A nanobody against the PRD domain of ManR

A histidine, with a ring that can both pack and hydrogen bond, sits among leucines, glycines and a tyrosine on a helical stretch of our target, the PRD domain of the Bacillus subtilis transcriptional regulator ManR.

Target sequence: KFLHYEVDFVTKEIKSLQKKHSLYFTDETFESLLLHTLLMVRRIKMKQPISLSPKEMAAVKKKKEYQWTFACLQRLEPVFAIRFPEEEAVYLTLHILGGKVRYPLQ

Starting nanobody: QLQLVESGGGLVQAGGSLRLSCTASGFGYRMGWFRQGPGKEREFVASINVADGITYYADSVKGRFTISRDNAKNTLYLQMNSLKSEDTAVYYCATRALDLPYPGSEEVYLYWGKGTRVTVSS

Predicted starting complex, target first:
């Protein structure tokens, strides 16, 4: 469904994000981020964008994790020949915020 | 704009019961209760998916607390039984509009009430 180089490039970017910002994901969170990033590319190519309220957009865009996600997605744009809408960057930011390892782990 | 208002907090003896309510101007995808005890970080208590009713509970409250909702009244409830002194906290109602997998992560809840105080005396 996805080409090996697409998976490898997104994997590399997520790992780079983790290393640069000292983020720790469970295996489940990592796999979810990878899948959702690839599915986001599909949504964009099919011109089926997600929708978020202005308040949701504003609340997430002020977080530092948004800037990290935005930079990561900018590096992915030439790989997939797409432009990531801000709504998708916000959505992926929420996956990072929700998936970060917290104490205690369940 | 979505607004959440908690009520029902108060002073109760250990072993007692209390029912919290959260009146919302509308529900999001998932509704939740969080709490912040004295000197502690805010922690997850319980959440419920609005459409299918599937619930999640923190281990510390399982079997003692029950989350429920009344969609017609836009009201979320938390029934708290067998209360312990460690349940003393400000309790917050929260919601998120997005379909995300993290039912207990406060950072994905984007709409919050101002909280209601619960004090459990021994």
């Amino acid at each position: 469904k996805f080409l090996h180089y697409e998976v490898d490039f997104v994997t590399k970017e997520i790992k780079s994000l983790q290393k640069k910002h000292s983020l720790y994901f469970t295996d489940e969170t990592f796999e979810s981020l990878l899948l959702h990033t690839l599915l986001m590319v599909r949504r964009i190519k099919m011109k089926q964008p997600i929708s978020l309220s202005p308040k949701e957009m504003a609340a997430v865009k002020k977080k530092k994790e948004y800037q990290w996600t935005f930079a990561c997605l900018q590096r992915l744009e030439p790989v997939f020949a797409i432009r990531f809408p801000e709504e998708e960057a916000v959505y992926l930011t929420l996956h990072i915020l929700g998936g970060k390892v917290r104490y205690p782990l369940q | 704009q979505l607004q959440l208002v908690e009520s029902g907090g108060g002073l109760v003896q250990a072993g007692g019961s209390l029912r919290l309510s959260c009146t919302a101007s509308g529900f999001g995808y998932r509704m939740g209760w969080f709490r912040q005890g004295p000197g502690k970080e805010r922690e997850f208590v319980a959440s419920i998916n609005v459409a299918d009713g599937i619930t999640y509970y923190a281990d510390s409250v399982k079997g003692r607390f029950t989350i429920s909702r009344d969609n017609a009244k836009n009201t979320l409830y938390l029934q708290m039984n067998s209360l312990k002194s460690e349940d003393t906290a400000v309790y917050y109602c929260a919601t998120r509009a997005l379909d995300l997998p993290y039912p207990g992560s406060e950072e994905v809840y984007l709409y919050w009430g101002k909280g209601t105080r619960v004090t459990v005396s021994s």

Nothing here has been assayed: all structures and effects on binding are a model's predictions. Numbering runs sequentially along each chain and follows no antibody scheme.

That histidine is the target's His95. At the start, binder Leu100 and Tyr102 lie against it, while binder Leu110 and Tyr111 reach across to target Glu56. Each design makes one or two changes to the best binder so far, called the parent, and is compared with it.

Bearing the D99P substitution, the binder is predicted to hold the target about as strongly as before. Binder Asp99 hydrogen bonds to target Tyr91 through its backbone, and proline keeps that bond while adding some packing against the same tyrosine. The extra contact brings no clear gain, and the parent stays.

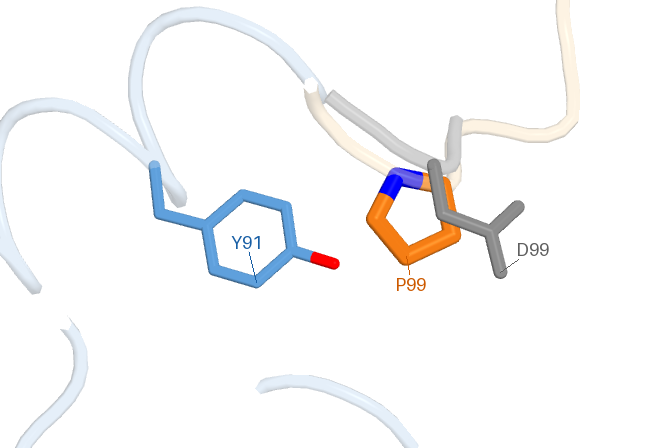
D99P beside target Tyr91, with the old side chain gray, the new one orange and the target blue. In every panel, a dashed line is a polar contact in that particular model; the text counts only contacts that most of the models share.

Bottom line on Y102F/S105N: poorer predicted binding. In the parent, Tyr102 hydrogen bonds to both the backbone and side chain of target His95, and binder Ser105 rests on target Gly98. Phenylalanine lacks the tyrosine hydroxyl, a plausible cost, but the new complex cannot be modelled reliably and either change could be responsible.

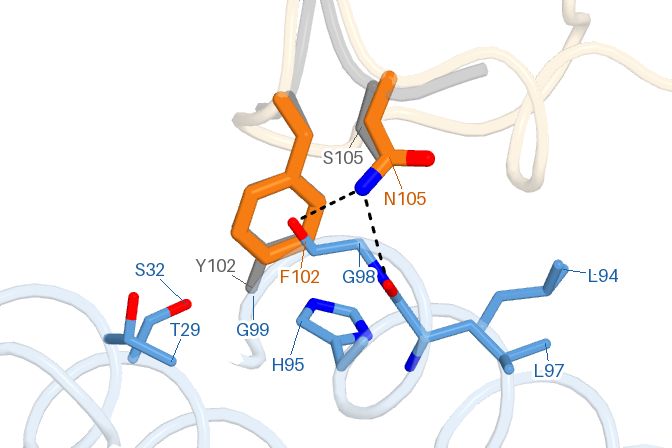
Y102F/S105N with target Thr29, Leu94, His95, Leu97, Gly98 and Gly99.

Let's talk about P101Y/S105E. The pair is expected to hurt binding. Binder Pro101 only grazes target His95, and binder Ser105 sits against target Gly98. Losing proline may loosen the loop, and glutamate brings bulk and charge, but with the binder's placement uncertain these remain guesses.

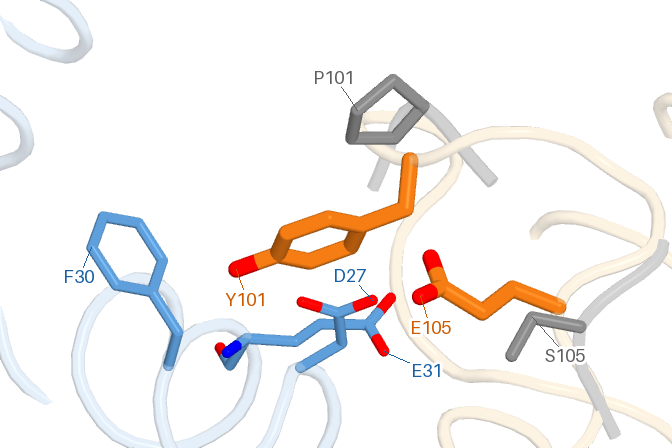
P101Y/S105E near target Asp27, Phe30 and Glu31, with the old binder laid onto the new pose.

Basically, S105Y/E107W pushes predicted binding downward. The parent's Glu107 lies against target Leu97 and forms a salt bridge with target Arg102. Tryptophan cannot supply that charge, and tyrosine may crowd target Gly98. No dependable structure emerges to show whether either happens to matter.

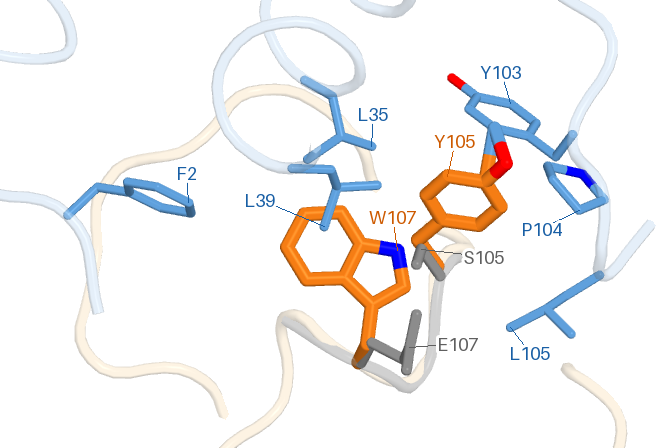
S105Y/E107W near target Phe2, Leu35, Leu39 and Tyr103, with the old binder overlaid on the new pose.

Bearing L110K, the binder is predicted to bind less strongly. Its Leu110 had nestled among target Glu56, Val60 and Leu94. Lysine might seem a partner for the glutamate, but the other two neighbors are hydrophobic and probably disfavor a charge. Where the lysine ends up is uncertain.

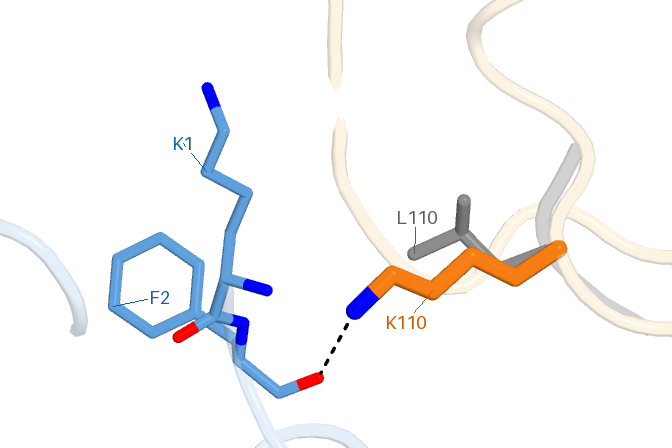
L110K near target Lys1 and Phe2, with the old binder superimposed on the new pose.

Bottom line on L100V: weaker binding in the model. Binder Leu100 touches target Tyr91, Leu94 and His95, at the middle of the site. Valine is also hydrophobic, but it is shorter and branches closer to the backbone, so it may fail to span them. The new pose is too doubtful to confirm this.

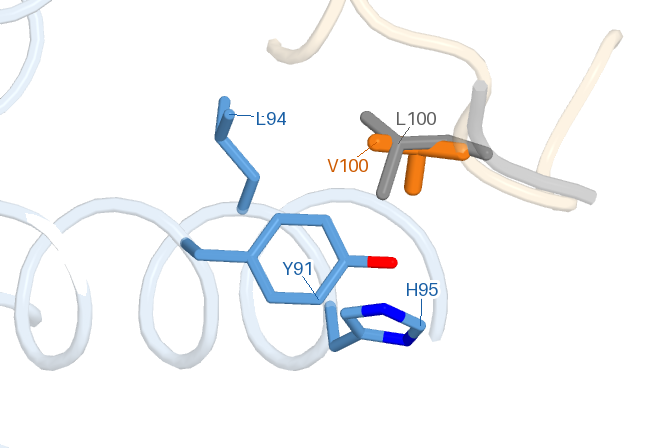
L100V with target Tyr91, Leu94 and His95.

Let's talk about L98V. It leaves predicted binding about the same. Valine still reaches target Leu52 and Tyr91, as leucine does. Elsewhere, the backbone of binder Ala97 gains a hydrogen bond to target Glu56, while binder Leu110 loses touch with target Leu94. These shifts may cancel, and the parent is retained.

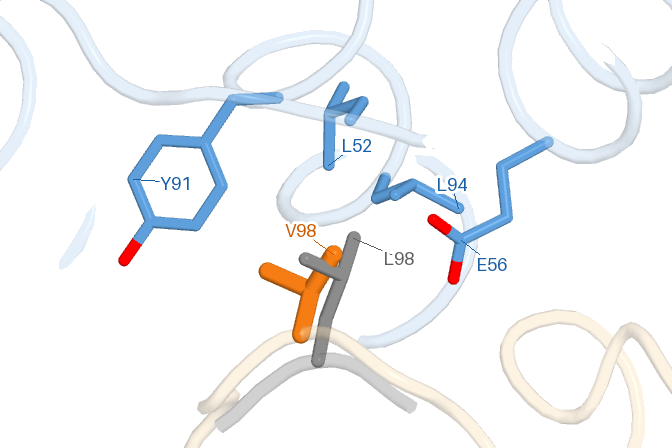
L98V with target Leu52, Glu56, Tyr91 and Leu94.

Basically, I54A/Y102F lowers computed binding. Binder Ile54 has no lasting contact with the target, whereas binder Tyr102 hydrogen bonds to target His95. Suspicion again falls on the missing hydroxyl, although the isoleucine could support the nanobody's own structure, and there is no reliable pose to inspect.

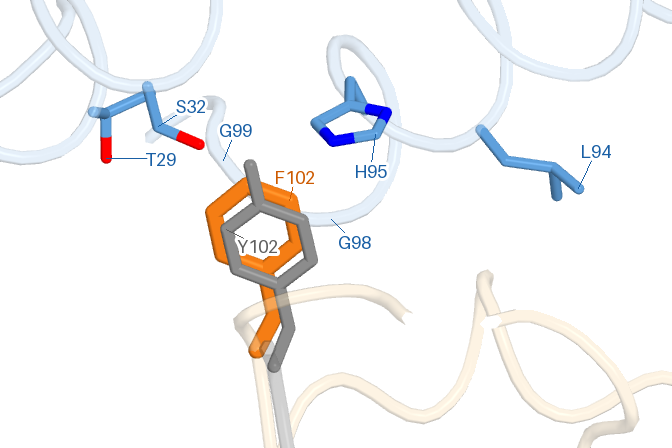
Y102F with target Thr29, Ser32, Leu94, His95, Gly98 and Gly99.

Bearing A97T/L98V, the binder is predicted to bind more strongly. Its Ala97 hardly reached target Glu56, but threonine, which carries a hydroxyl, hydrogen bonds to it. Binder Val98 keeps target Tyr91 and loses Leu52, while binder Val108 picks up target Leu97. Since L98V alone made little difference, threonine is the likely source of the gain. This design becomes the parent.

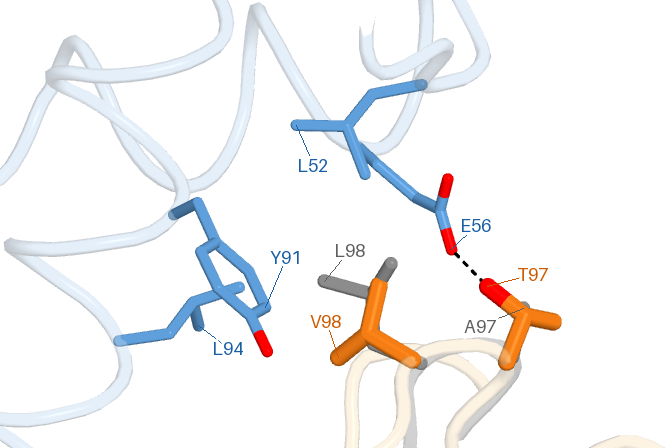
A97T/L98V with target Leu52, Glu56, Tyr91 and Leu94.

Bottom line on T97V/S105N: much poorer predicted binding. Valine has nearly the shape of binder Thr97 but no hydroxyl to offer target Glu56, which could explain the drop. However, the serine facing target Gly98 is replaced too, and the model cannot settle on a complex, so the blame cannot be divided.

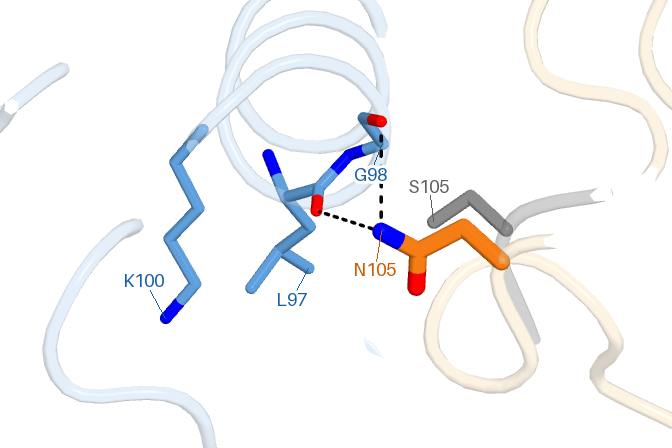
S105N with target Leu97, Gly98 and Lys100.

Let's talk about S105Q. It hardly alters modelled binding. Glutamine rests on target Gly98 just as serine does. Binder Thr97 and Val98 gain packing against target Glu56 and Leu52, respectively. In exchange, binder Glu107 loses the salt bridges it makes in this parent to target Lys63 and Lys100, and binder Val108 leaves target Leu97. The change is not kept.

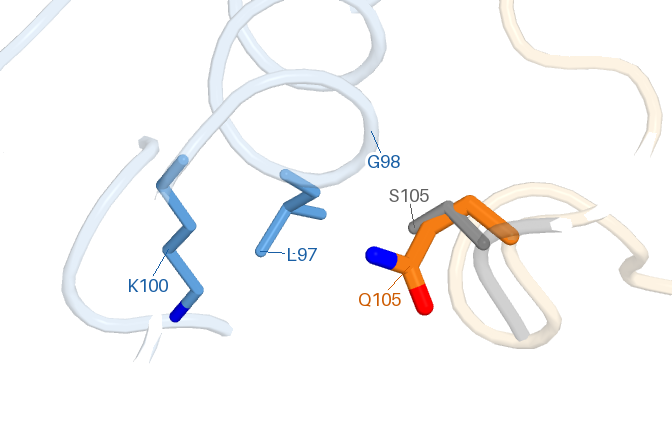
S105Q with target Leu97, Gly98 and Lys100.

Basically, D99P/S105N pushes predicted binding upward. Binder Asn105 both touches target Gly98 and hydrogen bonds to its backbone, which a glycine leaves accessible. Binder Pro99 keeps the backbone bond to target Tyr91 and may stiffen the loop. Binder Thr97 also gains packing against target Glu56, although binder Tyr102 loses its bond to the target's His95 side chain and binder Val108 parts from target Leu97. Neither change is tested alone in this parent, and both are carried forward.

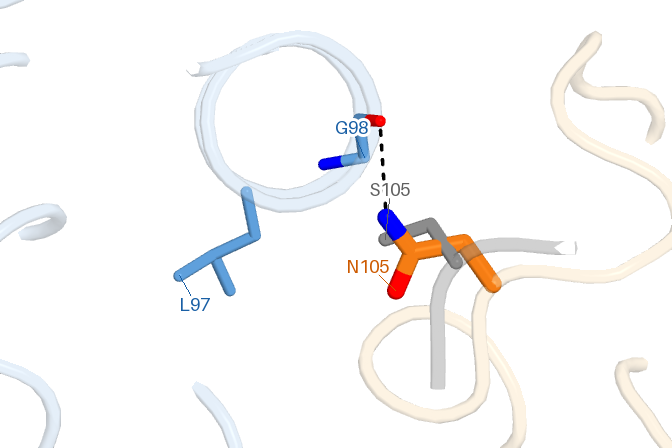
S105N with target Leu97 and Gly98.

Bearing Y102E, the binder is expected to bind far less strongly. The parent's Tyr102 lies over target His95, Gly98 and Gly99 and hydrogen bonds to the histidine's backbone. Glycines leave a shallow surface that suits a broad ring, and a flexible, charged glutamate probably covers it poorly, though its position cannot be established.

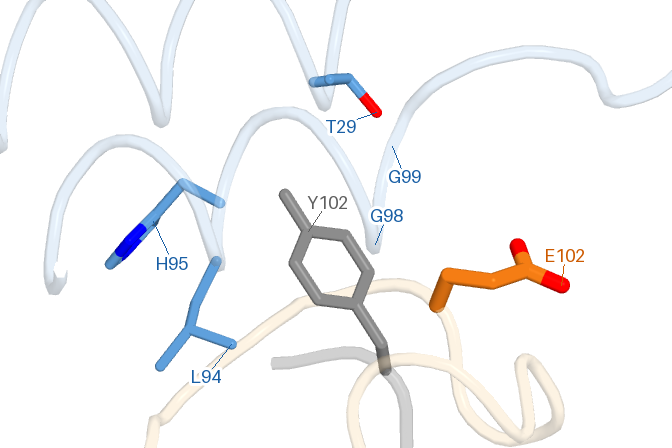
Y102E with target Thr29, Leu94, His95, Gly98 and Gly99.

Bottom line on P99H/Y102N: a large loss of predicted binding. Asparagine can hydrogen bond, but it lacks the ring that covered target His95 and the glycines. Histidine meanwhile removes the proline's restraint beside target Tyr91. Both could contribute, and the model gives no trustworthy arrangement.

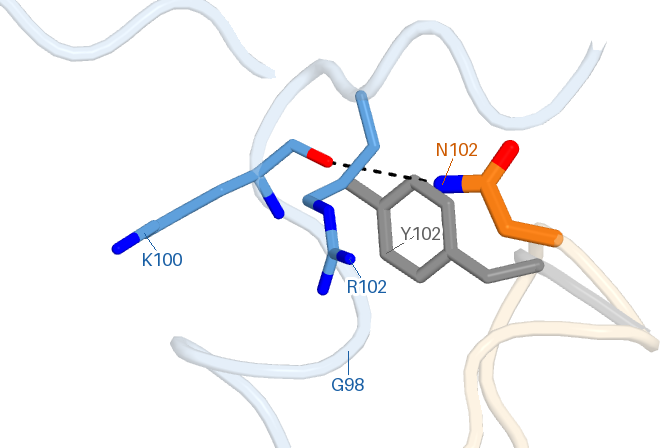
Y102N near target Gly98, Lys100 and Arg102, with the old binder laid onto the new pose.

Let's talk about V108Q. It is predicted to hurt binding badly. Binder Val108 makes a modest hydrophobic contact with target Leu94, where a longer, polar glutamine may fit poorly. The new contacts are uncertain, and the old one alone does not explain so large a loss.

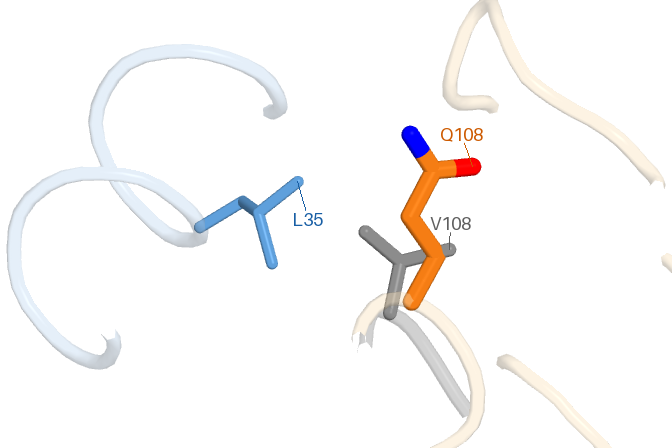
V108Q near target Leu35, with the old binder overlaid on the new pose.

Basically, V98L raises computed binding. The restored leucine reaches target Leu52 as well as Tyr91, and binder Tyr102 regains its bond to the side chain of target His95. Recall that valine matched leucine in the starting design, where it still touched Leu52. In this parent it does not, which may be why length now pays. This design becomes the parent.

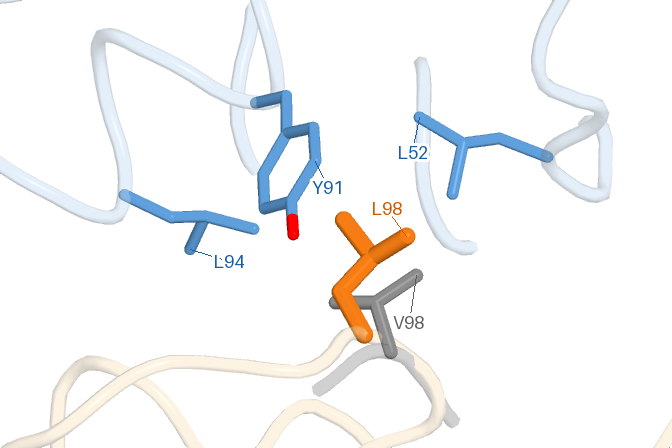
V98L with target Leu52, Tyr91 and Leu94.

Bearing P99D/N105S, the binder is predicted to bind far less strongly. Aspartate preserves the backbone bond to target Tyr91, but serine loses the one to target Gly98. Packing also disappears between binder Thr97 and target Glu56, and between binder Leu110 and target Val60 and Leu94. New contacts from binder Leu98 to target Ile50, and from binder Glu107 to target Lys63 and Arg102, apparently do not compensate. The proline and asparagine together may help seat the whole loop.

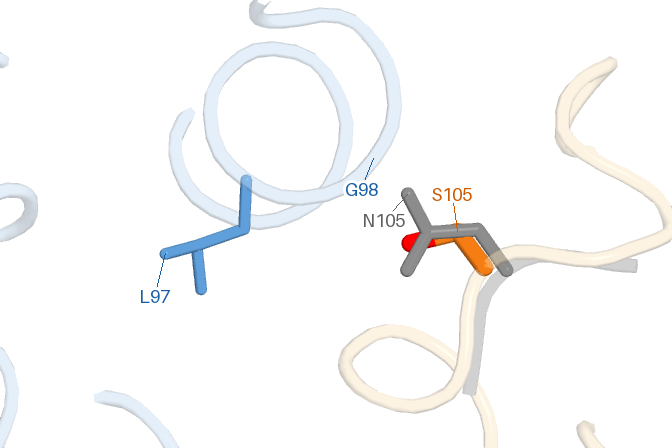
N105S with target Leu97 and Gly98.

Bottom line on P99I/P101T: much weaker modelled binding. In the parent, Pro99 bonds through its backbone to target Tyr91, and binder Pro101 leans on target His95. These prolines flank binder Leu100, so replacing both may let the center of the loop move, though no reliable structure shows it.

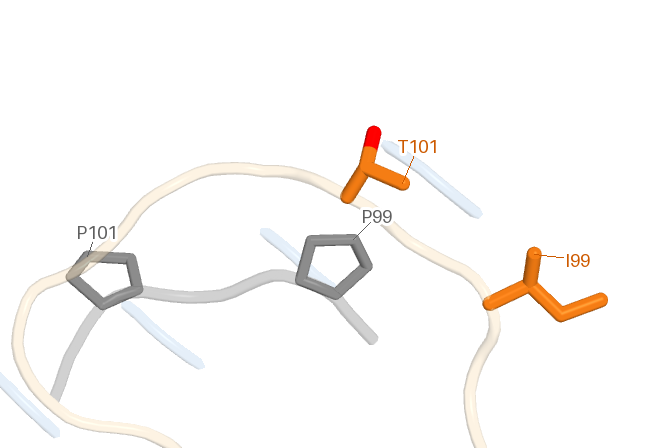
P99I/P101T, with the old binder laid onto the new pose and no target residue near enough to draw.

Let's talk about P99D/E106P. The pair is predicted to weaken binding. The backbone bond to target Tyr91 survives, and binder position 106 makes no steady target contact either way. Binder Tyr102 loses its bond to the target's His95 side chain, while binder Asn105 gains one to the backbone of target Leu97 and binder Glu107 forms a salt bridge with target Arg102. These mixed shifts do not clearly explain the loss, and the parent stays.

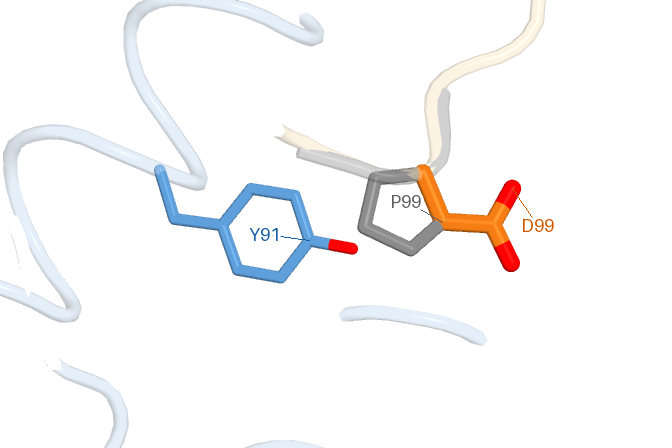
P99D beside target Tyr91.

The best design overall is the one produced by V98L. It differs from the start by A97T/D99P/S105N and is predicted to bind far better, with moderate confidence in the modelled interface.

Final sequence: QLQLVESGGGLVQAGGSLRLSCTASGFGYRMGWFRQGPGKEREFVASINVADGITYYADSVKGRFTISRDNAKNTLYLQMNSLKSEDTAVYYCATRTLPLPYPGNEEVYLYWGKGTRVTVSS

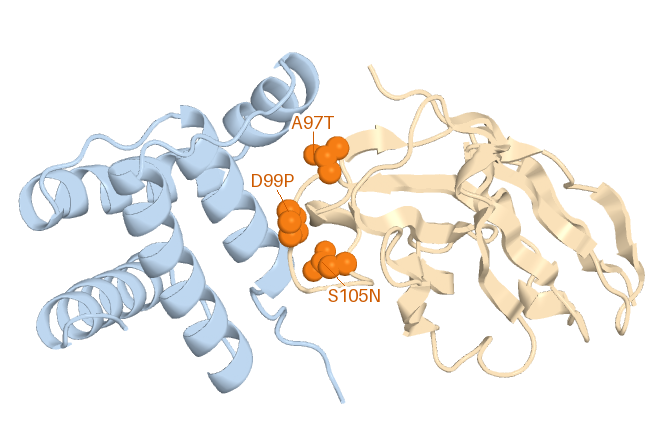
The whole final complex, with the target pale blue, the binder pale orange and the side chains that differ from the start as orange spheres.

The predictions favor a binder loop with a hydrophobic center. Binder Leu98 spans target Leu52 and Tyr91, binder Leu100 covers target Tyr91, Leu94 and His95, and binder Leu110 meets target Glu56, Val60 and Leu94. Tyrosine is preferred at binder position 102, where it lies over the target's glycines and hydrogen bonds to His95.

Around that center, they favor small, neutral hydrogen bonding side chains: threonine at binder position 97 for target Glu56, and asparagine at 105 for the backbone of target Gly98, the latter together with proline at binder position 99. Binder Tyr111 also hydrogen bonds to target Ser53, but it is never varied.

The single changes they disfavor are shortening binder Leu100, putting glutamate at 102 or lysine at 110, and placing glutamine at 108, even though Val108 has no steady target contact in the final model. With less certainty, because the evidence comes from paired changes, they also argue against removing the hydroxyls of binder Thr97 and Tyr102, replacing its prolines at 99 and 101, or putting large aromatic rings at 105 and 107.